# Designing a nanobody against a nuclear transport factor 2 family protein

The target was a nuclear transport factor 2 family protein from Actinomycetota, possibly a single domain of it.

Target sequence: MAEPEIERLLARYCQRCDDGDWEAFAELFAVDARFVVMGRTSEGRAAIRAFLEGSMPPERRGKHLIAQSDVEVDASGDTAFAVTDFTFVAKVDGGYAITSAGRYHDDLRRDAGGEWRFARREIRFL

The binder was a 114-residue nanobody.

Starting sequence: QVQLQESGGGLVQAGGSLRLSCAASGSISNIDGAGWYRQAPGKQREFVAISIGKSTDSAGSVKGRFTISRDNAKNTVYLQMNSLEPEDTAVYYCNVKYLAREYWGQGTQVTVSA

Modelled complex:
């Protein structure tokens, strides 16, 4: 049953990023994964962690909220594609606001140990 | 409303430097991201540099030569362009994301002569 495990992976990205748990966050990605945002690509787990950690200093942290993902698991059962709408809520003067929104386009891969990981995540902002 | 105006382009000899500026007509504090893109005649627009939070990076073709930076007090995004090559000739556009909205400048021409 791949979809519940995939949904857990997608949720963990949000939670670990929001918490600044960068070691556990990096483990969500395959060693050779790619992360694409605003035309820039990070290649490899270490580069992805470094970029996301730098992009989310403590004063910018908030909450990534995701809608239900549209998940398609390949016939092999070892790869999948997911499309997920997201919003990012952060503290602003006088309360909280949506400061970012968009769509994740994900290629997912099950490793030899049975763990689902991001092979590629692309962020397309609203 | 945020409006962006690029400046600092022009004609420069190969090996030279330019600093592009992108002035915003409003506050750009707490921006989600800023970037520079370029388009040469007959080609698709391509990524040049990005700044999100404390992270910055440049495209592989300009890495080490071009650096993006920001000055929030002046509401301005910069692109420092060093060791320019004729292949860098293009119209350069700045892009800013602010409060879940995306803004683009009108572009500034950079021409690098041999």
């Amino acid at each position: 049953m791949a979809e519940p495990e995939i949904e857990r992976l997608l949720a963990r990205y949000c939670q670990r990023c929001d918490d600044g748990d960068w070691e556990a966050f990096a483990e969500l990605f395959a060693v050779d994964a790619r992360f694409v945002v605003m035309g820039r690509t990070s290649e490899g787990r270490a580069a992805i962690r470094a970029f996301l950690e730098g992009s989310m200093p403590p004063e910018r942290r908030g909450k990534h909220l995701i809608a239900q993902s549209d998940v398609e698991v390949d016939a092999s059962g070892d790869t999948a594609f997911a499309v997920t709408d997201f919003t990012f809520v952060a503290k602003v003067d006088g309360g909280y606001a949506i400061t970012s929104a968009g769509r994740y386009h994900d290629d997912l891969r099950r490793d030899a140990g049975g763990e689902w990981r991001f092979a590629r995540r692309e962020i397309r902002f609203l | 409303q945020v409006q962006l105006q690029e400046s600092g382009g022009g004609l420069v000899q190969a090996g030279g430097s330019l600093r592009l500026s992108c002035a915003a007509s409003g506050s750009i504090s707490n921006i989600d991201g800023a970037g520079w893109y370029r388009q040469a005649p007959g080609k698709q627009r391509e990524f040049v540099a990005i700044s999100i939070g404390k992270s910055t990076d440049s495209a592989g073709s300009v890495k080490g030569r071009f650096t993006i930076s920001r000055d929030n007090a002046k509401n301005t995004v910069y692109l420092q362009m060093n060791s320019l090559e004729p292949e860098d000739t293009a119209v350069y556009y700045c892009n800013v994301k602010y409060l879940a909205r995306e803004y683009w400048g009108q572009g500034t021409q950079v021409t690098v002569s041999a």

The site on the target spanned Val37 to Arg40, a largely helical stretch from Phe51 to Arg60, strand residues around Thr99, and terminal Phe125 and Leu126. Numbering runs sequentially along each chain, without an antibody scheme.

Every structure and binding outcome here was computed, not measured. Each round made replacements in the working design, the best so far, and was judged against it.

## Round 1: L99F and A100G

In the binder's CDR3, Leu99 grazed target Thr99, while Ala100 formed a backbone hydrogen bond with Thr99 and rested against target Ser100. In the L99F/A100G variant, predicted recognition of the target was far poorer. No reliable pose emerged. Glycine's flexibility may have loosened the backbone pairing, but the added phenylalanine could equally be responsible.

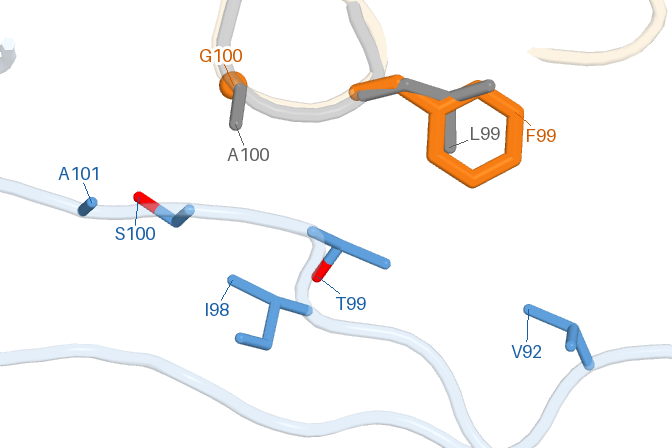
L99F and A100G near target Ile98, Thr99 and Ser100, with old side chains gray, new ones orange and target residues blue. Here and below, any dashes link polar atoms that lie close in one sampled model; the text follows the consensus of the predictions, so the two can differ.

## Round 2: I31R and L99D

Binder Ile31, in CDR1, made a backbone hydrogen bond to target Arg60, and binder Leu99 lay at the interface's edge. I31R with L99D likely gave a far poorer binder than the working design. The complex could not be modelled confidently. An arginine near Arg60 might have been repelled.

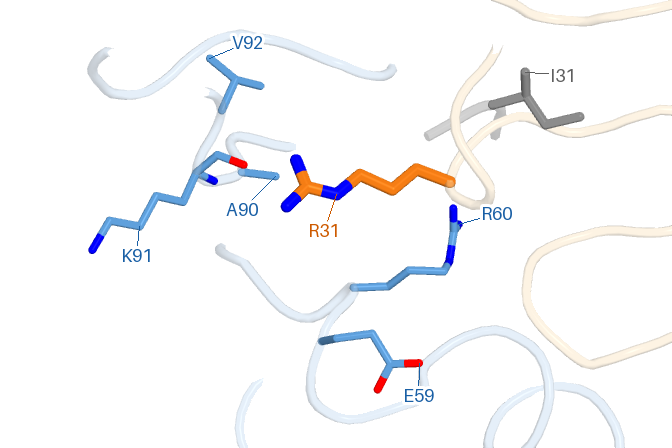
I31R, overlaid on the earlier design's pose, near target Glu59, Arg60 and Val92.

## Round 3: I52W and S55G

In CDR2, binder Ile52 nestled against target Val37, Met38, Phe51 and Ser55. Binder Ser55 hydrogen-bonded to the backbone of target Phe51 and Ser55 and touched Gly54. The I52W/S55G variant showed much poorer predicted binding, with no dependable pose. Tryptophan may have crowded the site while glycine gave up helix contact.

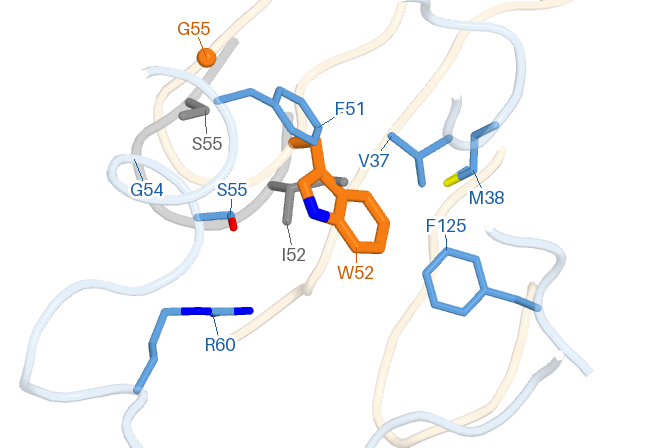
I52W and S55G beside target Met38, Phe51, Gly54 and Ser55.

## Round 4: D32S and D57N

Binder Asp32, in CDR1, brushed target Arg60, Thr99 and Ser100, while CDR2's Asp57 formed a salt bridge with target Arg40. The computed outcome of D32S with D57N was a strongly destabilized complex. Its geometry was uncertain, but both replacements removed a negative charge near a target arginine, a plausible cost.

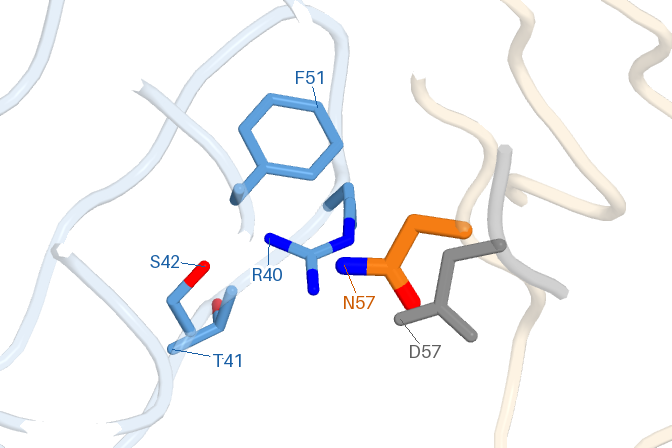
D57N, overlaid on the earlier design's pose, near target Arg40 and Phe51.

## Round 5: D32N and A100L

Binder Asp32 sat near target Arg60, and binder Ala100 paired with the backbone of target Thr99. Introducing D32N and A100L brought a steep decline in predicted binding, and no trustworthy pose. The lost charge or extra bulk against the strand could explain it.

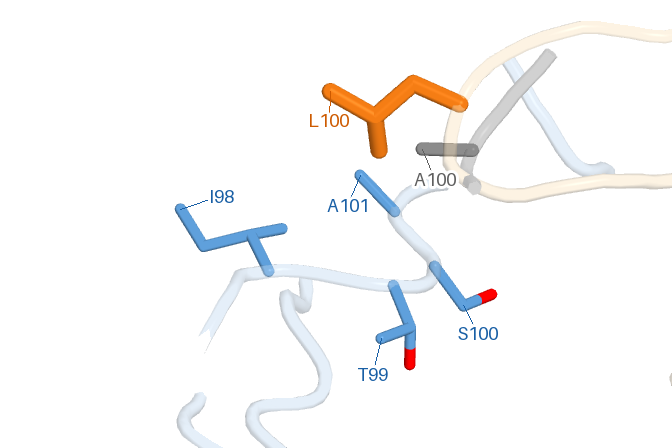
A100L beside target Ile98, Thr99 and Ser100.

## Round 6: G53S and D57F

Binder Gly53, in CDR2, lightly touched target Gly54, Ser55 and Arg60, and binder Asp57 paired with target Arg40. In the G53S/D57F variant, modelled recognition was far poorer and the placement unresolved. Phenylalanine cannot form a salt bridge, and serine may have strained the loop.

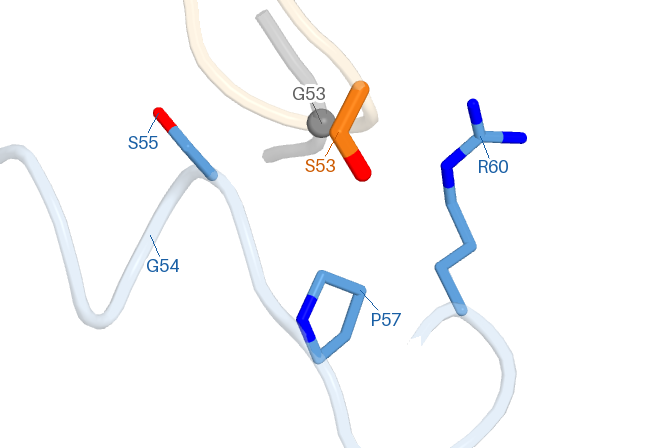
G53S near target Gly54, Ser55 and Arg60.

## Round 7: S55I and A100N

Binder Ser55 hydrogen-bonded to the target helix, and binder Ala100 to the strand at target Thr99. S55I with A100N likely made a much poorer binder. No convincing pose was found. Either larger side chain may have been too big for a spot so near the target's backbone.

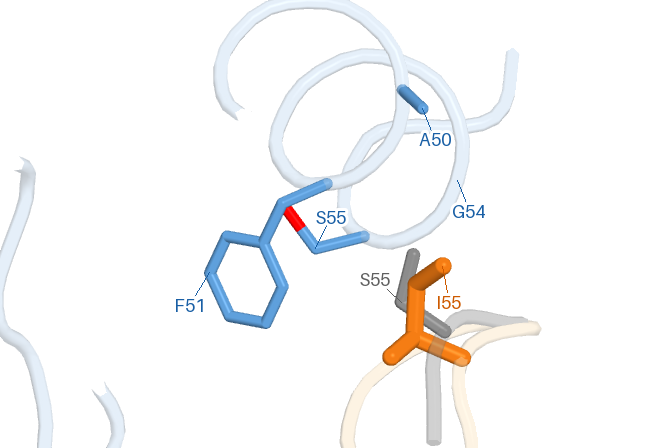
S55I against target Phe51, Gly54 and Ser55.

## Round 8: G35F and K97V

Binder Gly35, in CDR1, skimmed target Met38, and CDR3's Lys97 leaned on target Phe125. The G35F/K97V variant showed far poorer computed binding, without a credible pose. A ring may not have fitted at position 35, or valine may have been too short to reach Phe125.

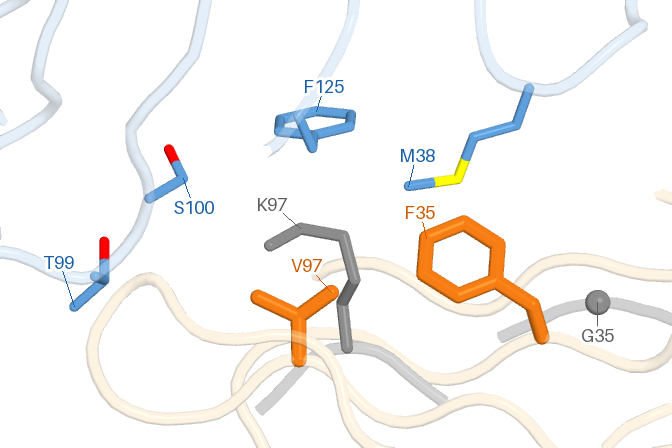
G35F and K97V near target Met38 and Phe125.

## Round 9: D32Q and L99S

Binder Asp32 and Leu99 both grazed target Thr99, with Asp32 also near Arg60 and Ser100. D32Q with L99S was predicted to destabilize the complex severely, leaving its arrangement uncertain. Such light contacts did not explain the loss, though the aspartate's charge may have mattered.

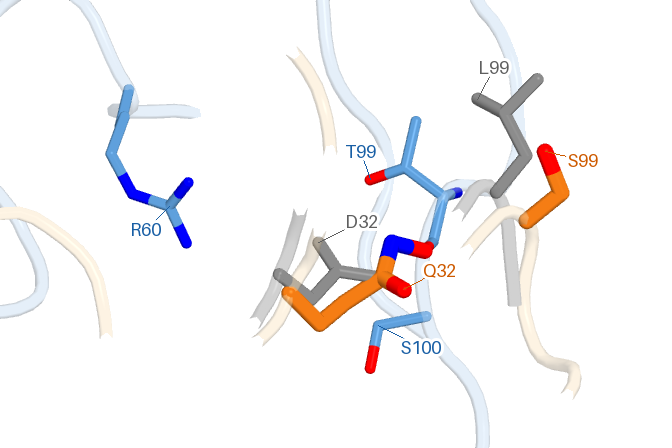
D32Q and L99S near target Arg60, Thr99 and Ser100.

## Round 10: D32N and S55N

Binder Asp32 bordered target Arg60, while binder Ser55 hydrogen-bonded to the helix backbone. Introducing D32N and S55N gave a large drop in expected binding and no reliable pose. D32N had now appeared in two unfavorable pairs, casting suspicion on it without isolating it.

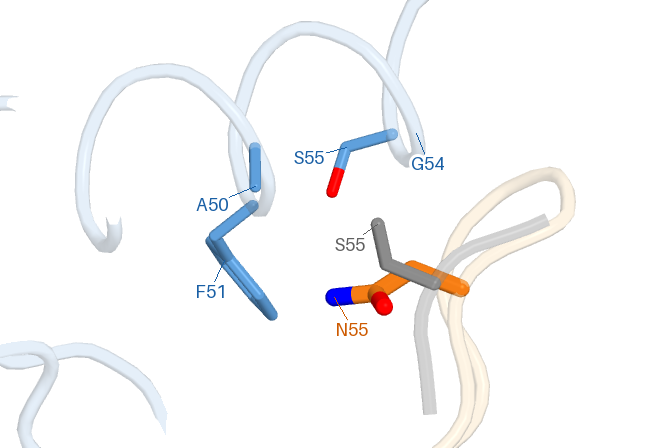
S55N beside target Phe51, Gly54 and Ser55.

## Round 11: S55V and T56E

Binder Ser55 lay against target Phe51, Gly54 and Ser55, whereas its CDR2 neighbor Thr56 had no consistent target contact. In the S55V/T56E variant, predicted recognition was better, and it became the working design.

Binder Val55 kept the helix contacts without the hydrogen bonds, and Glu56 stayed clear of the target. Elsewhere, binder Asp32 gained a backbone hydrogen bond to target Arg60, while binder Ile50 lost contact with Arg40 and Phe51. Compact, nonpolar valine may have fitted the helix better than glycine, isoleucine or asparagine, although none was tested alone.

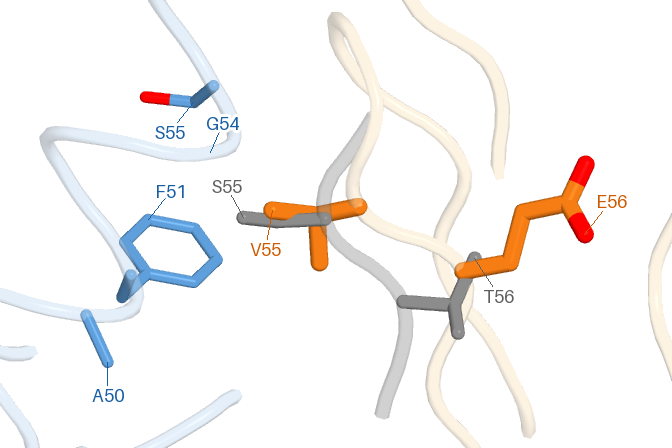
S55V and T56E near target Phe51, Gly54 and Ser55.

## Round 12: D32L and L99I

Binder Asp32 now hydrogen-bonded to target Arg60, and binder Leu99 brushed target Val92, Ile98 and Thr99. D32L with L99I likely gave a far poorer binder.

Leu32 met target Ser100 and Phe125 instead of Arg60, and Ile99 pressed against target Ile98 through Ser100. Binder Ile50 regained Arg40, but binder Ala100 lost its strand contacts, including the backbone bond, and Val55 lost target Ser55. The new nonpolar contacts apparently could not repay those losses.

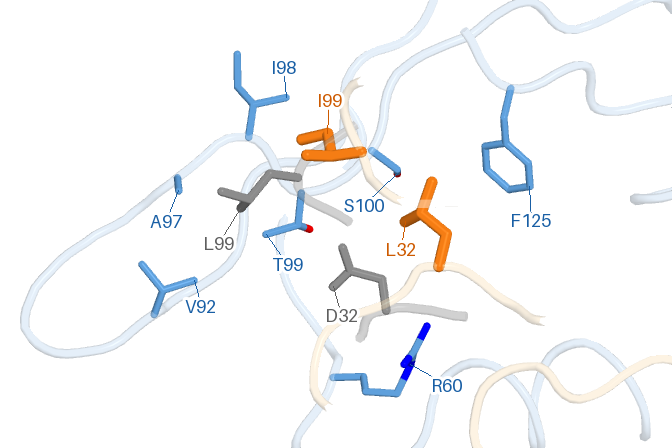
D32L and L99I among target Arg60, Ile98, Thr99, Ser100 and Phe125.

## Round 13: I50E and E102V

Binder Ile50, in CDR2, rested on target Met38, and CDR3's Glu102 grazed target Leu126. The I50E/E102V variant showed much poorer predicted binding and could not be placed confidently. Burying a charge beside the nonpolar methionine was a plausible cause.

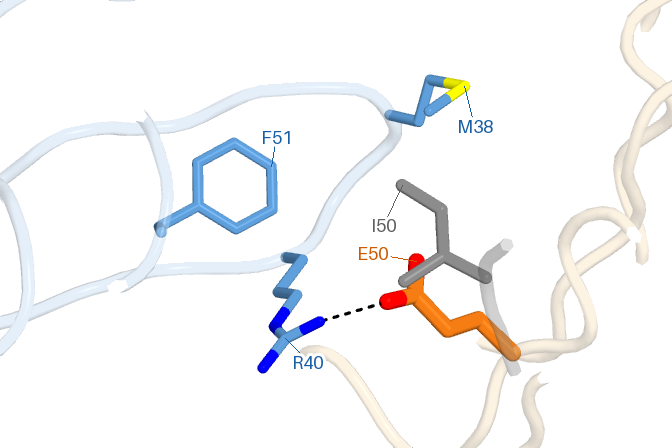
I50E near target Met38, Arg40 and Phe51.

## Round 14: I52Y and G53D

Binder Ile52 contacted target Phe51 and Ser55, while binder Gly53 skirted target Gly54, Ser55, Pro57 and Arg60. The modelled outcome of I52Y with G53D was a greatly destabilized complex with no dependable pose. As in rounds 3 and 6, larger side chains may have overfilled this part of CDR2.

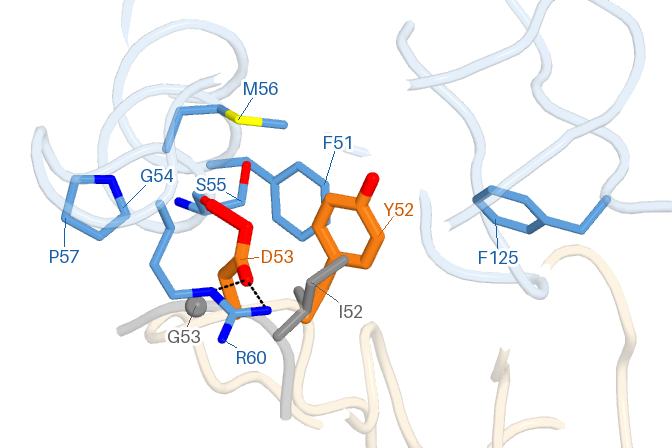
I52Y and G53D near target Phe51, Ser55, Pro57 and Arg60.

## Round 15: K54L and E102D

Binder Lys54, in CDR2, shared a backbone hydrogen bond with target Gly54, touched Pro57 and formed a salt bridge with Glu59. Binder Glu102 brushed target Leu126. Introducing K54L and E102D brought a decline in predicted binding.

Leu54 retained the backbone bond and proline contact but lost the salt bridge, the likeliest cost. Asp102 still only grazed Leu126.

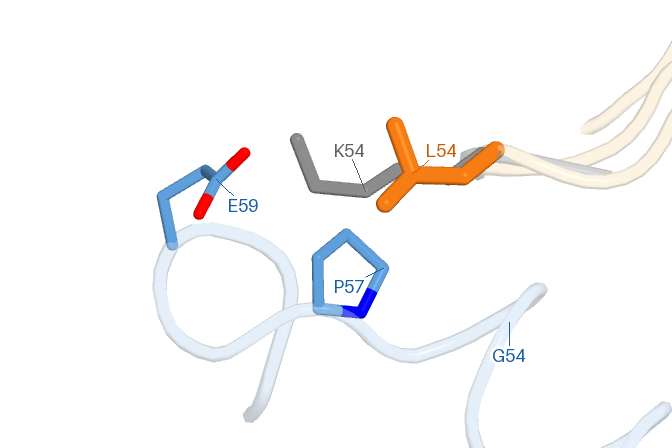
K54L beside target Gly54, Pro57 and Glu59.

## Round 16: K97F and E102Q

Binder Lys97 lay against target Met38 and Phe125, and binder Glu102 skimmed target Leu126. In the K97F/E102Q variant, computed recognition was better, and both replacements were carried forward.

Phe97 kept the lysine's partners, and Gln102 reached Met38. An aromatic ring probably suited this nonpolar patch better than charged lysine or short valine, though glutamine may have contributed.

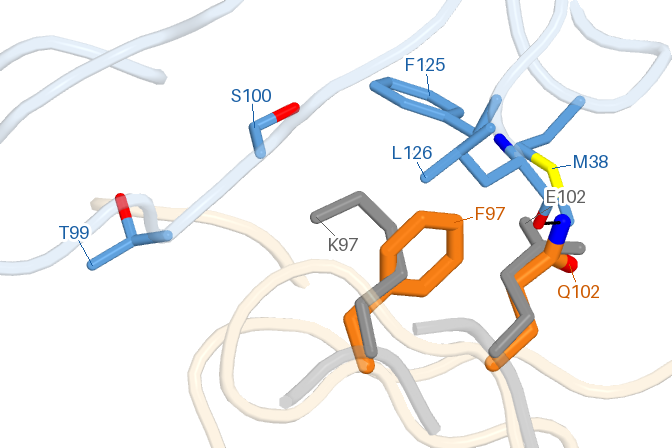
K97F and E102Q near target Met38, Phe125 and Leu126.

## Round 17: G33M and K54R

Binder Gly33, in CDR1, had no lasting target contact. Binder Lys54 held target Gly54 and Pro57, though this model lacked the Glu59 salt bridge. G33M with K54R likely made a far better binder, which became the working design.

Met33 reached target Met38 and Phe125, and Arg54 bridged to Glu59 while keeping the lysine's contacts. Binder Asp32 also gained a salt bridge with target Arg60, and binder Ile52 now touched that arginine. Fuller nonpolar packing and better charge pairing may both have helped.

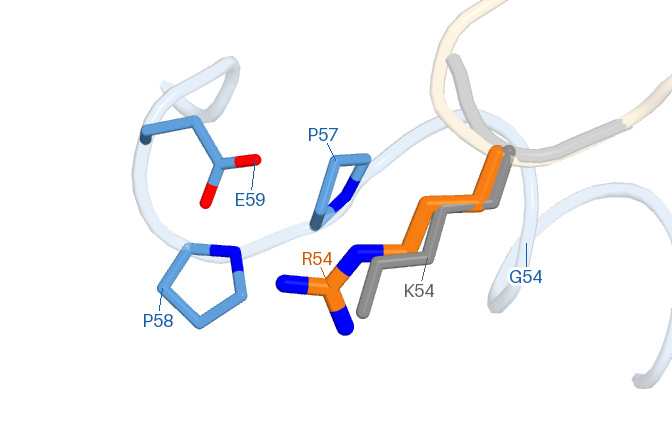
K54R beside target Gly54, Pro57 and Glu59.

## Round 18: R54I and Q102D

Binder Arg54 engaged target Gly54, Pro57 and Glu59, and binder Gln102 now hydrogen-bonded to the backbone of target Leu126. The R54I/Q102D variant showed poorer predicted binding.

Ile54 kept the backbone bond and lay against Gly54, but lost Pro57 and Glu59. Asp102 made no steady contact, and binder Val55 lost target Ser55. As in round 15, a lost positive charge coincided with aspartate at 102, so their costs could not be separated.

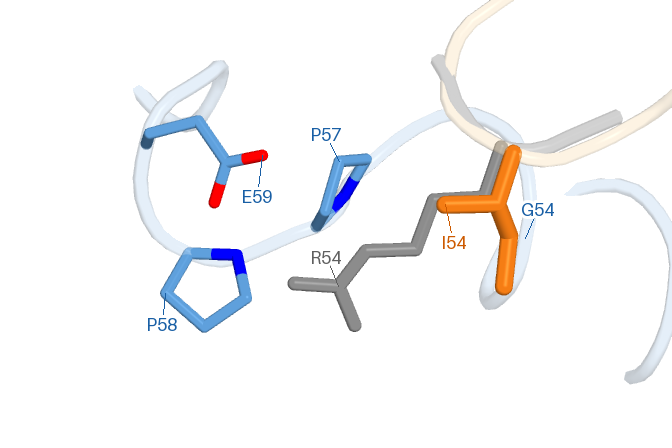
R54I beside target Gly54, Pro57 and Glu59.

## The final design

The best design came from round 17 and carried G33M, K54R, S55V, T56E, K97F and E102Q. Its interface was modelled confidently, and its predicted binding far exceeded the starting design's.

Final sequence: QVQLQESGGGLVQAGGSLRLSCAASGSISNIDMAGWYRQAPGKQREFVAISIGRVEDSAGSVKGRFTISRDNAKNTVYLQMNSLEPEDTAVYYCNVFYLARQYWGQGTQVTVSA

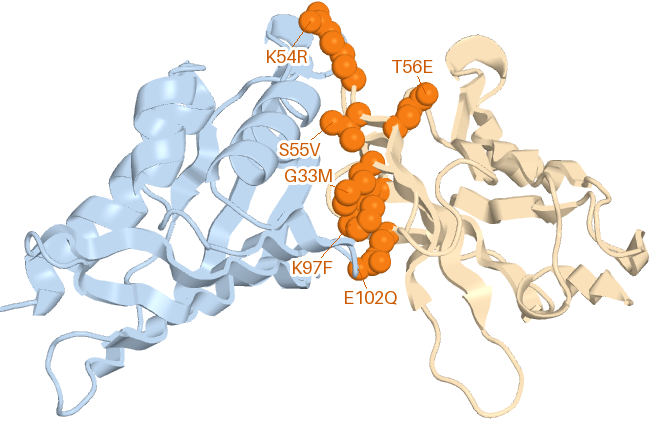
The final complex, with the target pale blue, the binder pale orange and side chains differing from the start as orange spheres.

## What the target wants from a binder

The predictions favored nonpolar cover for target Met38 and Phe125, supplied by binder Met33 and Phe97, with framework Tyr37 and Trp104 also meeting Met38. Around it they favored complementary charges: binder Asp32 for target Arg60, Asp57 for Arg40 and Arg54 for Glu59.

Against the helix, the favored binder residues were the aliphatic Ile52 and Val55, with glycine at 53. Small Ala100 paired with the backbone of target Thr99, and Gln102 offered a hydrogen bond to target Leu126.

The predictions disfavored variants that neutralized binder positions 32, 54 or 57, enlarged 35, 52, 53 or 100, put a charge at 50, or replaced Leu99. Because replacements always came in pairs, each single-position preference remains an inference.